Tuning a nanobody against a bacterial thioesterase domain

The surface in question lies at the C-terminal end of a bacterial thioesterase domain-containing protein. It takes in a short helix, the loops on either side of it, and a strand and loop from earlier in the chain, with greasy and charged side chains close together. The binder is a nanobody of 121 residues. Every structure and outcome here is computed, and none comes from a binding measurement.

Target sequence: MRKFELKRSDFSYSYKVATRWKDMDSYGHVNNATYLTYFEDARITMIKKWKLKEKSLIVASIKVDYLAQIKHPSSLEVCAKVSRVGGSSFDVLSYIFEEGGDKPVAVSTIVVVCFDYERQRPVRVFPQILEEVKE

Starting nanobody: QVQLVESGGRLVQTGGSLRLSCAASGDTISNYVMGWFRQAPGKEREFVAAIGDRGRKTYYADSVAGRFTISRDNAKNTVALQMNSLKPEDTAIYYCAALRRSSSGELDVYWGQGTQVTVSS

Computed backbone of the complex, before any changes:
């Protein structure tokens, strides 16, 4: 089965992060929970370009596939794009690459809901998300 | 200001095909991402399809992927939605949308008035 074959050029955004000693767990590898912070930093930076009003998005689910272990020190590239747009939600697909590597060390799909915090309910996908198809 | 007018909506049978058109005036669409949204009775307006300003990147909602094709003609200032294998759940008012970031950095979104598509069983 061939999975996770996208390349850096297939993503609309890339975020560089260097690992830290504190990212490692007692087994000497980056803690699985820490990967979520790498994905989050890239996603937030990408979304900030949309200039949505405060409190307009909520994360509904996160799936992470851990494909290779990371040891400190490492330089990582976290690539992100919108991979699906639904009626009130969209997906952000992210790959993490080690610098110089061609295969992802981890992949994430995050479901994000366009949300009205005052009424506490989903709303239609904001048209600002369509900026991600600009060429 | 760009203005958008949809056309082509009508009654069709399940399994049929329909082509919607969106004519733009007041500005050229060459700098806009263009899209189609739809709203069924009693439901929220939902995304259908989008096409980048050069026509090379497209996105489709899962419910229409493989059945609908968005295209644009920047010279004629039009956008189209080819809808094949239509189902009753495709019944909705279909809206054309144009998206551009202004020189001030604000995100401008323009909507058409909509065209009704009805798919009978």
């Amino acid at each position: 089965m061939r999975k996770f074959e996208l390349k850096r050029s297939d993503f609309s955004y890339s975020y560089k992060v260097a690992t830290r000693w504190k990212d490692m767990d007692s087994y000497g590898h980056v803690n699985n929970a820490t990967y979520l912070t790498y994905f989050e930093d890239a996603r937030i930076t990408m979304i900030k370009k949309w200039k949505l009003k405060e409190k307009s998005l909520i994360v509904a689910s996160i799936k992470v596939d851990y494909l290779a272990q990371i040891k400190h020190p490492s330089s990582l590239e976290v690539c992100a794009k919108v991979s699906r747009v639904g009626g009130s939600s969209f997906d952000v697909l992210s790959y993490i690459f080690e610098e110089g590597g061609d295969k992802p060390v981890a992949v994430s799909t995050i479901v994000v809901v366009c949300f009205d915090y005052e009424r506490q309910r989903p709303v239609r996908v904001f048209p600002q998300i369509l900026e991600e198809v600009k060429e | 200001q760009v203005q958008l007018v949809e056309s082509g909506g009508r009654l069709v049978q399940t399994g049929g095909s329909l082509r919607l058109s969106c004519a733009a005036s007041g500005d050229t669409i060459s700098n806009y991402v263009m899209g189609w949204f739809r709203q069924a009775p009693g439901k929220e307006r939902e995304f259908v399809a989008a096409i980048g300003d050069r026509g090379r990147k497209t996105y489709y909602a899962d419910s229409v992927a493989g059945r609908f094709t968005i295209s644009r003609d920047n010279a004629k200032n039009t956008v189209a939605l080819q809808m094949n294998s239509l189902k009753p759940e495709d019944t909705a008012i279909y809206y054309c949308a144009a998206l551009r970031r202004s020189s001030s950095g604000e995100l401008d979104v323009y909507w058409g008035q909509g065209t009704q598509v009805t798919v009978s069983s």

Residues are numbered sequentially along each chain, without an antibody numbering scheme. Each candidate mutates the template, meaning the best binder so far, and is compared with it. The first template is the starting nanobody, which has no reliable modelled position on the target.

The first candidate is Leu99→Phe, in the binder's CDR3 loop. It likely ranks alongside the template as a binder, so the mutation is not kept. The ring rests against Pro127 and Leu130 of the target helix, a reasonable home for a hydrophobic group, but that contact brings no evident advantage here.

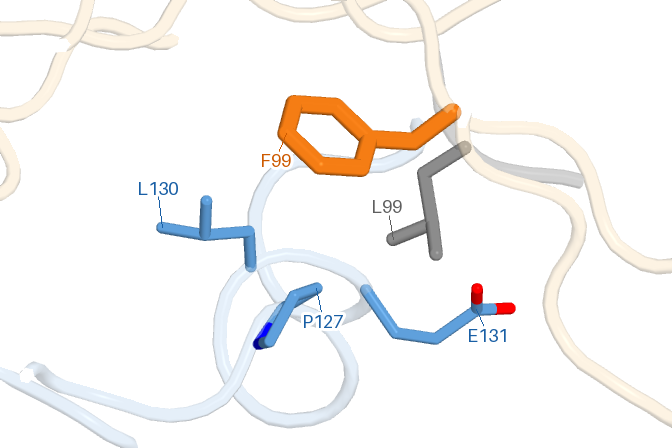
Leu99→Phe near Pro127, Leu130 and Glu131, with the old side chain gray, the new one orange and target residues blue. Throughout, dashed lines are the polar contacts of just the one model drawn; the text counts only contacts that most of the models share.

With Val109→Glu, further along CDR3, the predicted grip on the target is tighter than before, and this becomes the template. Glu109 lies against the target's Pro127, presumably using the carbon portion of its side chain. It forms no salt bridge, and with no dependable earlier pose to compare, the reason for the gain is unclear.

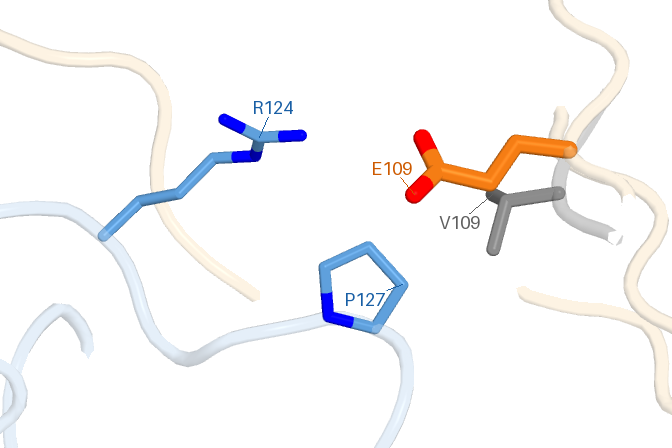
Val109→Glu, with the target's Arg124 and Pro127.

Owing to Asn31→Ser + Tyr59→His, in CDR1 and CDR2 respectively, the modelled complex strengthens, and both are kept. Asn31 had no consistent contact, whereas Ser31 makes a backbone hydrogen bond to the target's Lys134. Tyr59 touched the target's Val82 and Val133 and hydrogen-bonded to the Val82 backbone. The smaller His59 keeps Val133, settles against Arg84 and Val85, and bonds to the Val85 backbone instead.

Elsewhere, the binder's Val33 meets Glu131 and its Phe47 meets Gly87 and Val125, while Glu109 leaves Pro127. This looks like a reseating of the nanobody, and neither mutation can be credited alone.

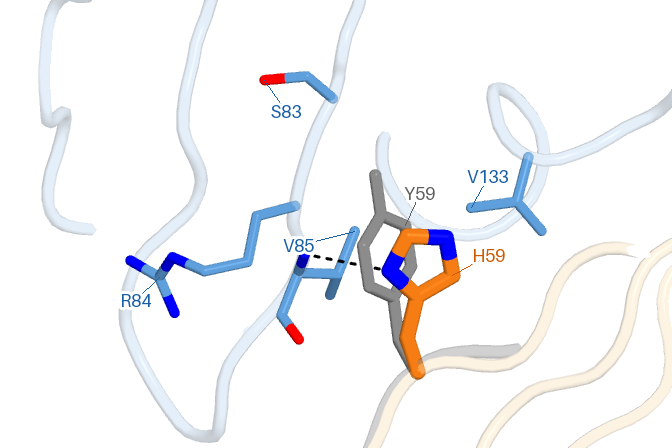
Tyr59→His beside the target's Ser83, Arg84, Val85 and Val133, with the old binder laid onto the new pose.

With Arg100→Thr in CDR3, the binder likely ranks below the template, so arginine stays. Both side chains only graze the target's Glu131 and Lys134, leaving the drop unexplained by contacts. Losing a positive charge near an acidic part of the target may contribute.

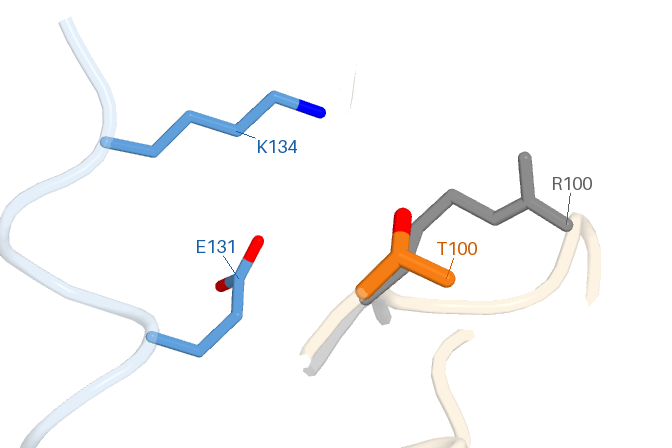
Arg100→Thr, with the target's Glu131 and Lys134.

The Asp53→His variant, altered in CDR2, has a looser predicted grip and is set aside. Asp53 leans on the target's Lys134 and hydrogen-bonds to the backbone of its last residue, Glu135, despite their shared negative charge. Histidine removes that repulsion and keeps Lys134, but loses the hydrogen bond.

The binder also shifts. Its Lys57 and Asp62 gain contacts with Val133 and Arg84, while its Val33 leaves Glu131 and its Glu44 loses salt bridges to Arg119 and Arg121. The aspartate's bond may be worth more than the repulsion costs.

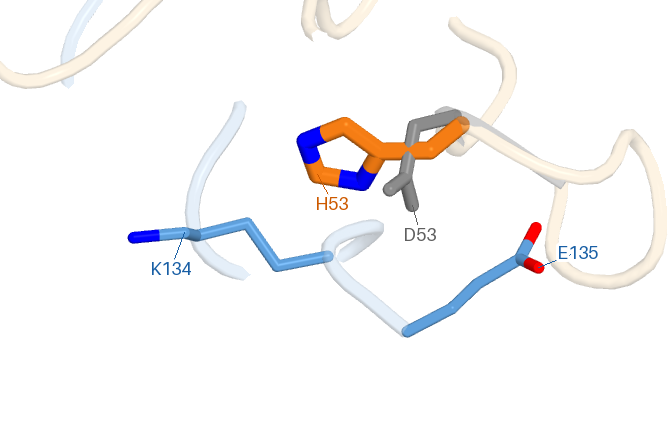
Asp53→His near the target's Lys134 and Glu135, with the old binder laid onto the new pose.

Next door, Arg54→Met weakens the modelled complex and is dropped. Arg54 lies along the target's Glu135 and makes a backbone hydrogen bond to it, while methionine retains only the side-by-side contact. A positive residue plausibly helps hold this loop around the acidic end of the target.

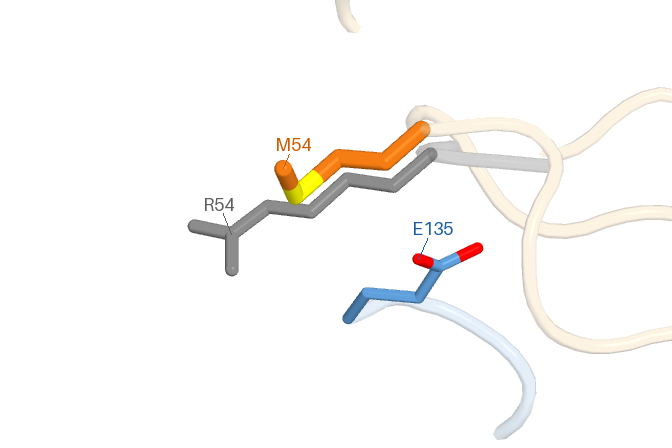
Arg54→Met, with the target's Glu135.

Leu99→Phe returns, now on the template carrying Ser31, His59 and Glu109. The binder likely ranks above that template, and Phe99 is adopted. Leucine and phenylalanine both touch the target's Pro127, Leu130 and Glu131, but the framework's Arg45 gains a backbone hydrogen bond to the target's Arg124. The larger ring may fill the space better now that the nanobody is seated, which would explain why it made no difference earlier.

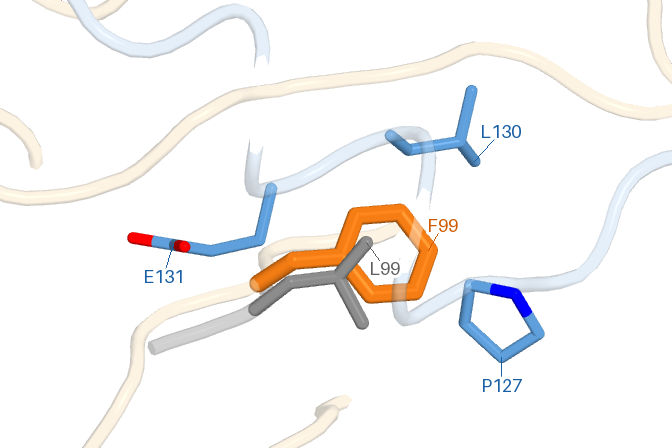
Leu99→Phe against the target's Pro127, Leu130 and Glu131.

The Lys57→Arg variant, in CDR2, is predicted to grip no tighter or looser than before, and lysine remains. Lys57 touches the target's Glu135 and makes a backbone hydrogen bond to it, but sits near the target's similarly charged Lys81. Arginine keeps the Glu135 contacts, reaches Val133, and hydrogen-bonds to the backbones of Val82 and Glu132. Meanwhile the binder's Phe99 leaves Glu131 and its Arg101 loses a salt bridge to Glu132, so gains and losses may cancel.

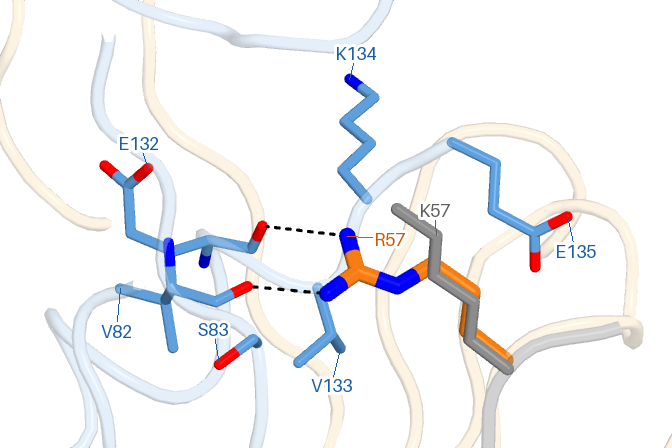
Lys57→Arg, with the target's Val82, Ser83 and Glu132 through Glu135.

With Phe99→Ile, the modelled complex holds together about as well as before, and the template is unchanged. Isoleucine covers the same target residues as the ring, Pro127, Leu130 and Glu131, although the binder's Arg101 again loses its bridge to Glu132. An aromatic group appears to be optional here.

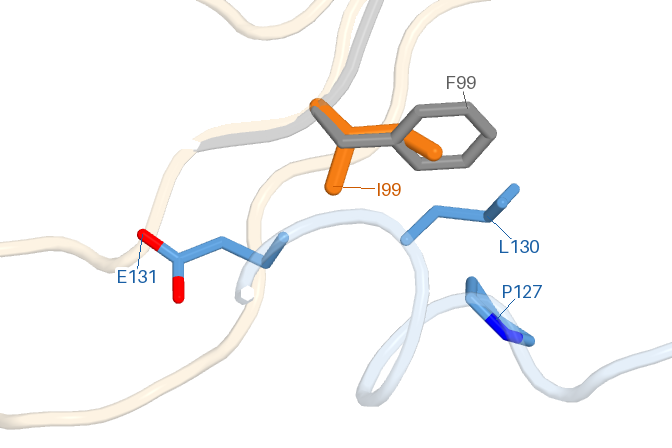
Phe99→Ile against the target's Pro127, Leu130 and Glu131.

With Phe99→Met, the binder likely ranks far below the template, and the mutation is discarded. Methionine keeps the target's Pro127 and Leu130 but not Glu131, and the Arg101 bridge to Glu132 goes too. The arginine candidate at position 57 suffered both losses without a penalty, so they hardly explain the fall. A flexible, unbranched chain may brace against the helix less well than a ring or a branched one.

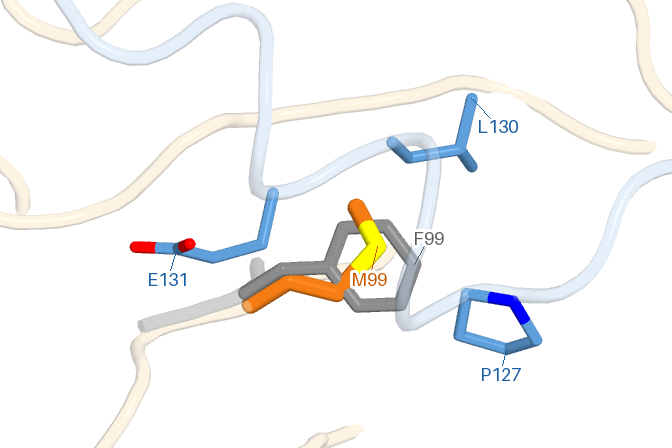
Phe99→Met, with the target's Pro127, Leu130 and Glu131.

The Gly52→Arg variant, in CDR2, has a far looser predicted grip and is not kept. Gly52 just brushes the target's Val133 and Glu135, and with arginine there the binder no longer finds a convincing pose. Charge alone would favor arginine near a glutamate, so the trouble is probably a lack of room, or a loop shape that depends on glycine.

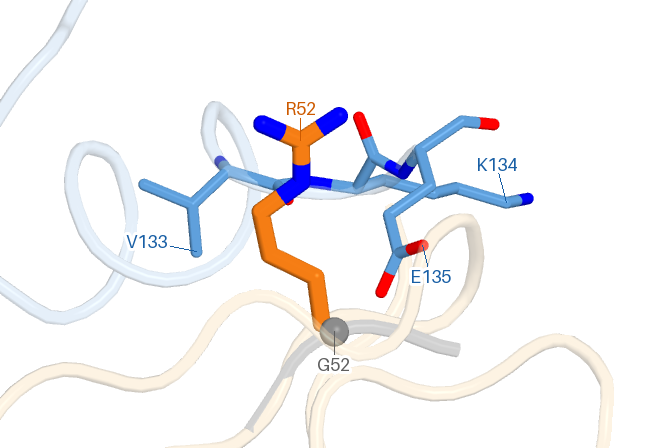
Gly52→Arg near the target's Val133, Lys134 and Glu135, with the variant laid onto the earlier design's pose.

Owing to Ala50→Val, at the start of CDR2, the modelled complex strengthens, giving a new template. Alanine scarcely reaches the target's Leu130, while valine presses on both Leu130 and Val133. Its extra methyl groups seem to fill a hydrophobic gap. The binder's Lys57 also picks up Val133 and its Glu106 forms a salt bridge with the target's Lys51, though Phe99 slips off Glu131.

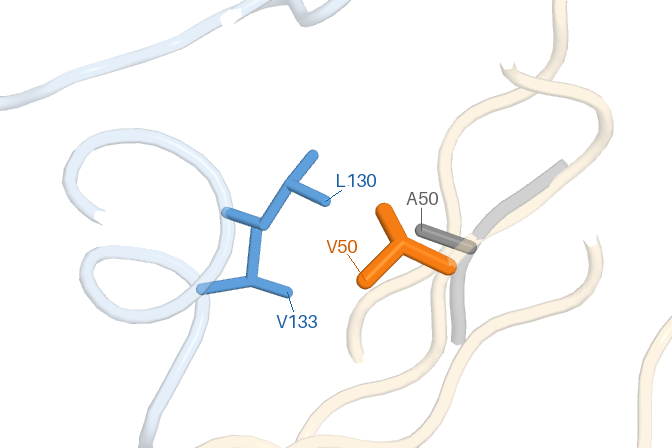
Ala50→Val, with the target's Leu130 and Val133.

With Asp53→Arg, the binder likely ranks below the template, and aspartate stays. Arginine gains a salt bridge to the target's Glu131 but gives up Lys134 and the hydrogen bond to the Glu135 backbone. The binder's Val33 also loses Val133 and Lys134, and its Lys57 trades Val133 for a bond to the Lys134 backbone and an unfavorable approach to Lys81. Phe99 regains Glu131, apparently too little to compensate. Both replacements for Asp53 lose the same hydrogen bond, which suggests that it matters.

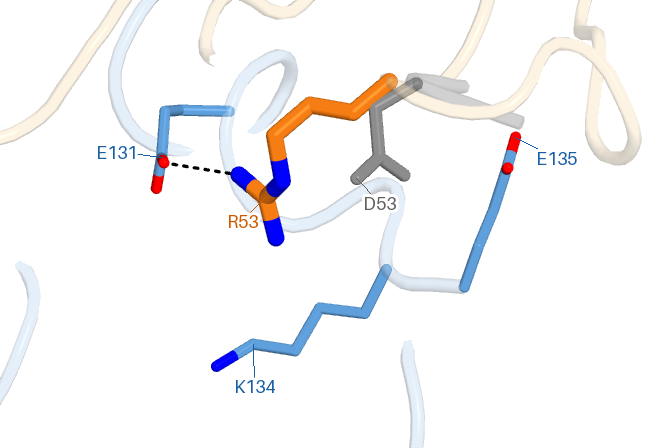
Asp53→Arg, with the target's Glu131, Lys134 and Glu135.

The Arg101→Lys variant, in CDR3, has a predicted grip much like the template's, and arginine is retained. Arg101 forms salt bridges with the target's Glu131 and Glu132 and hydrogen-bonds to the Gln128 backbone, whereas lysine merely rests on Glu131. Bridges from the binder's Arg56 to Glu135 and Glu106 to Lys51 also vanish. These charge pairs may add little, perhaps because water competes for them.

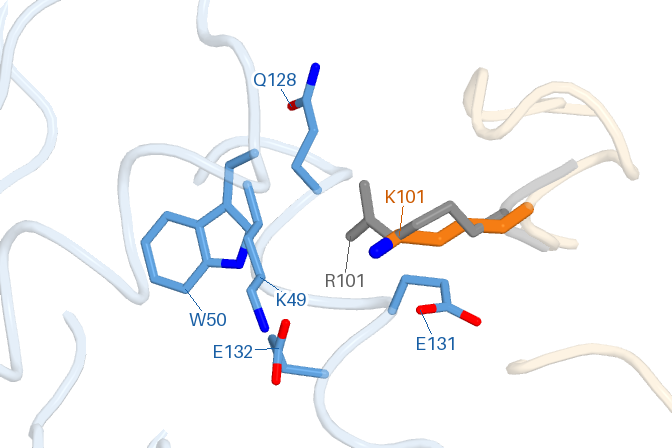
Arg101→Lys, with the target's Lys49, Trp50, Gln128, Glu131 and Glu132.

Lys57→His + Phe99→Met greatly weakens the modelled complex, and neither is kept. His57 preserves the contacts with the target's Glu135 and swaps packing on Val133 for a hydrogen bond to its backbone. Met99 touches Pro127 and Leu130, as Phe99 does. The binder's Glu109 returns to Pro127, and its Arg45 moves away from the like charge of Arg124. Little of this accounts for so large a fall. Methionine is a suspect, having fared badly alone, but histidine's share is unknown.

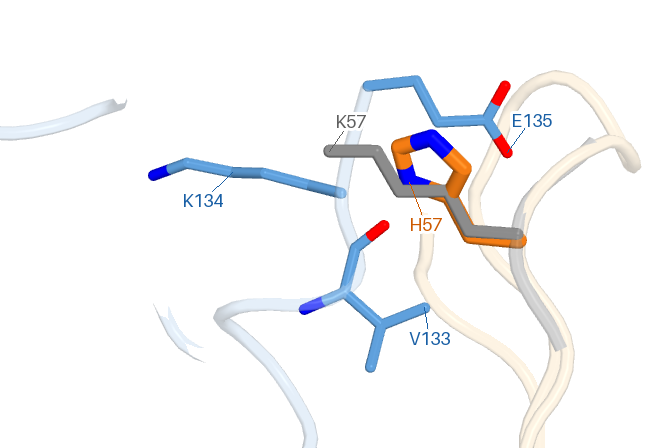
Lys57→His, with the target's Val133, Lys134 and Glu135.

With Arg54→Asp, the binder likely ranks far below the template, which stands. Arginine's packing and backbone hydrogen bond at the target's Glu135 give way to a model with no dependable pose. Aspartate puts a negative charge beside both that glutamate and the binder's own Asp53. Charge would fit the whole series, with positive best, neutral worse and negative worst.

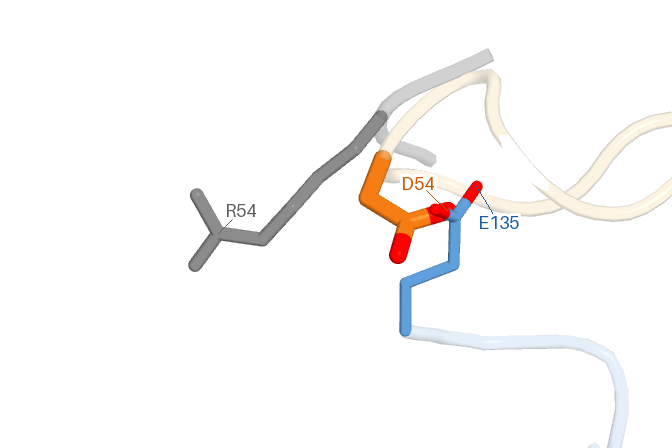
Arg54→Asp near the target's Glu135, with the variant laid onto the earlier design's pose.

Phe99→Ile comes up again, this time with Val50 in place. The predicted grip is tighter than before, and Ile99 joins the template. Phenylalanine here touches the target's Pro127 and Leu130, while isoleucine also reaches Glu131, and the binder's Glu109 regains Pro127. This comes despite lost contacts from the binder's Asp53 to Lys134, Arg101 to Gln128 and Glu106 to Lys51. Since binder positions 50 and 99 both touch Leu130, enlarging one may favor a more compact residue at the other.

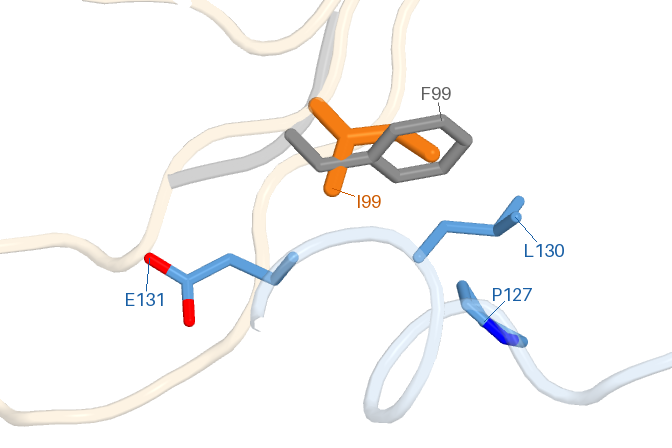
Phe99→Ile beside the target's Pro127, Leu130 and Glu131.

Gly52→Asp greatly weakens the modelled complex and is discarded. Glycine's light touch on the target's Val133 and Glu135 is again replaced by an uncertain pose. With both a positive and a negative residue doing so badly, the likelier cause is the side chain's bulk or the loss of glycine's flexibility.

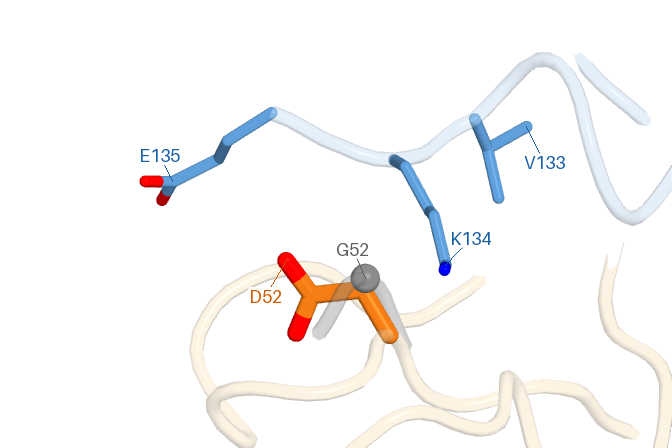
Gly52→Asp, with the target's Val133, Lys134 and Glu135.

The best design overall carries Asn31→Ser + Ala50→Val + Tyr59→His + Leu99→Ile + Val109→Glu. It is predicted to bind far better than the starting nanobody, with a confidently modelled interface.

Final nanobody: QVQLVESGGRLVQTGGSLRLSCAASGDTISSYVMGWFRQAPGKEREFVAVIGDRGRKTHYADSVAGRFTISRDNAKNTVALQMNSLKPEDTAIYYCAAIRRSSSGELDEYWGQGTQVTVSS

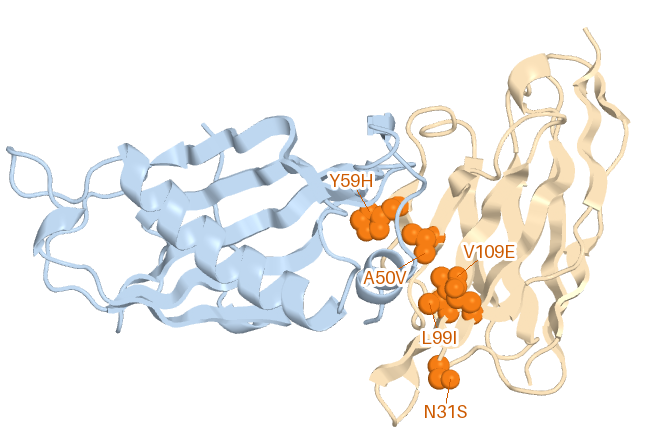
The final complex, with the target pale blue, the binder pale orange and side chains that differ from the start as orange spheres.

The predictions favor a binder that fits snugly over the target's Pro127, Leu130 and Val133. Valine at binder position 50 and, alongside it, isoleucine at 99 supply compact, branched hydrophobic surfaces, supported by Val33, Phe37, Phe47 and Leu107, which were never varied. Glu109 rests on Pro127. His59 covers the target's Arg84 and Val85 and Ser31 bonds to its Lys134, although those two are supported only as a pair.

The other favored anchor is the target's terminal Glu135, held by CDR2 residues 53 to 57, largely through hydrogen bonds involving backbone atoms. That loop does best with glycine at 52, aspartate at 53 and arginine at 54, while lysine and arginine serve about equally at 57. In CDR3, arginine is preferred to threonine at 100, and either arginine or lysine suits 101.

The predictions argue against charged side chains at 52, a neutral or acidic replacement at 54, methionine at 99, and giving up Asp53 to improve the apparent charge match. They also favor revisiting position 99 whenever the surrounding interface changes, since its preferred residue depends on the rest of the binder.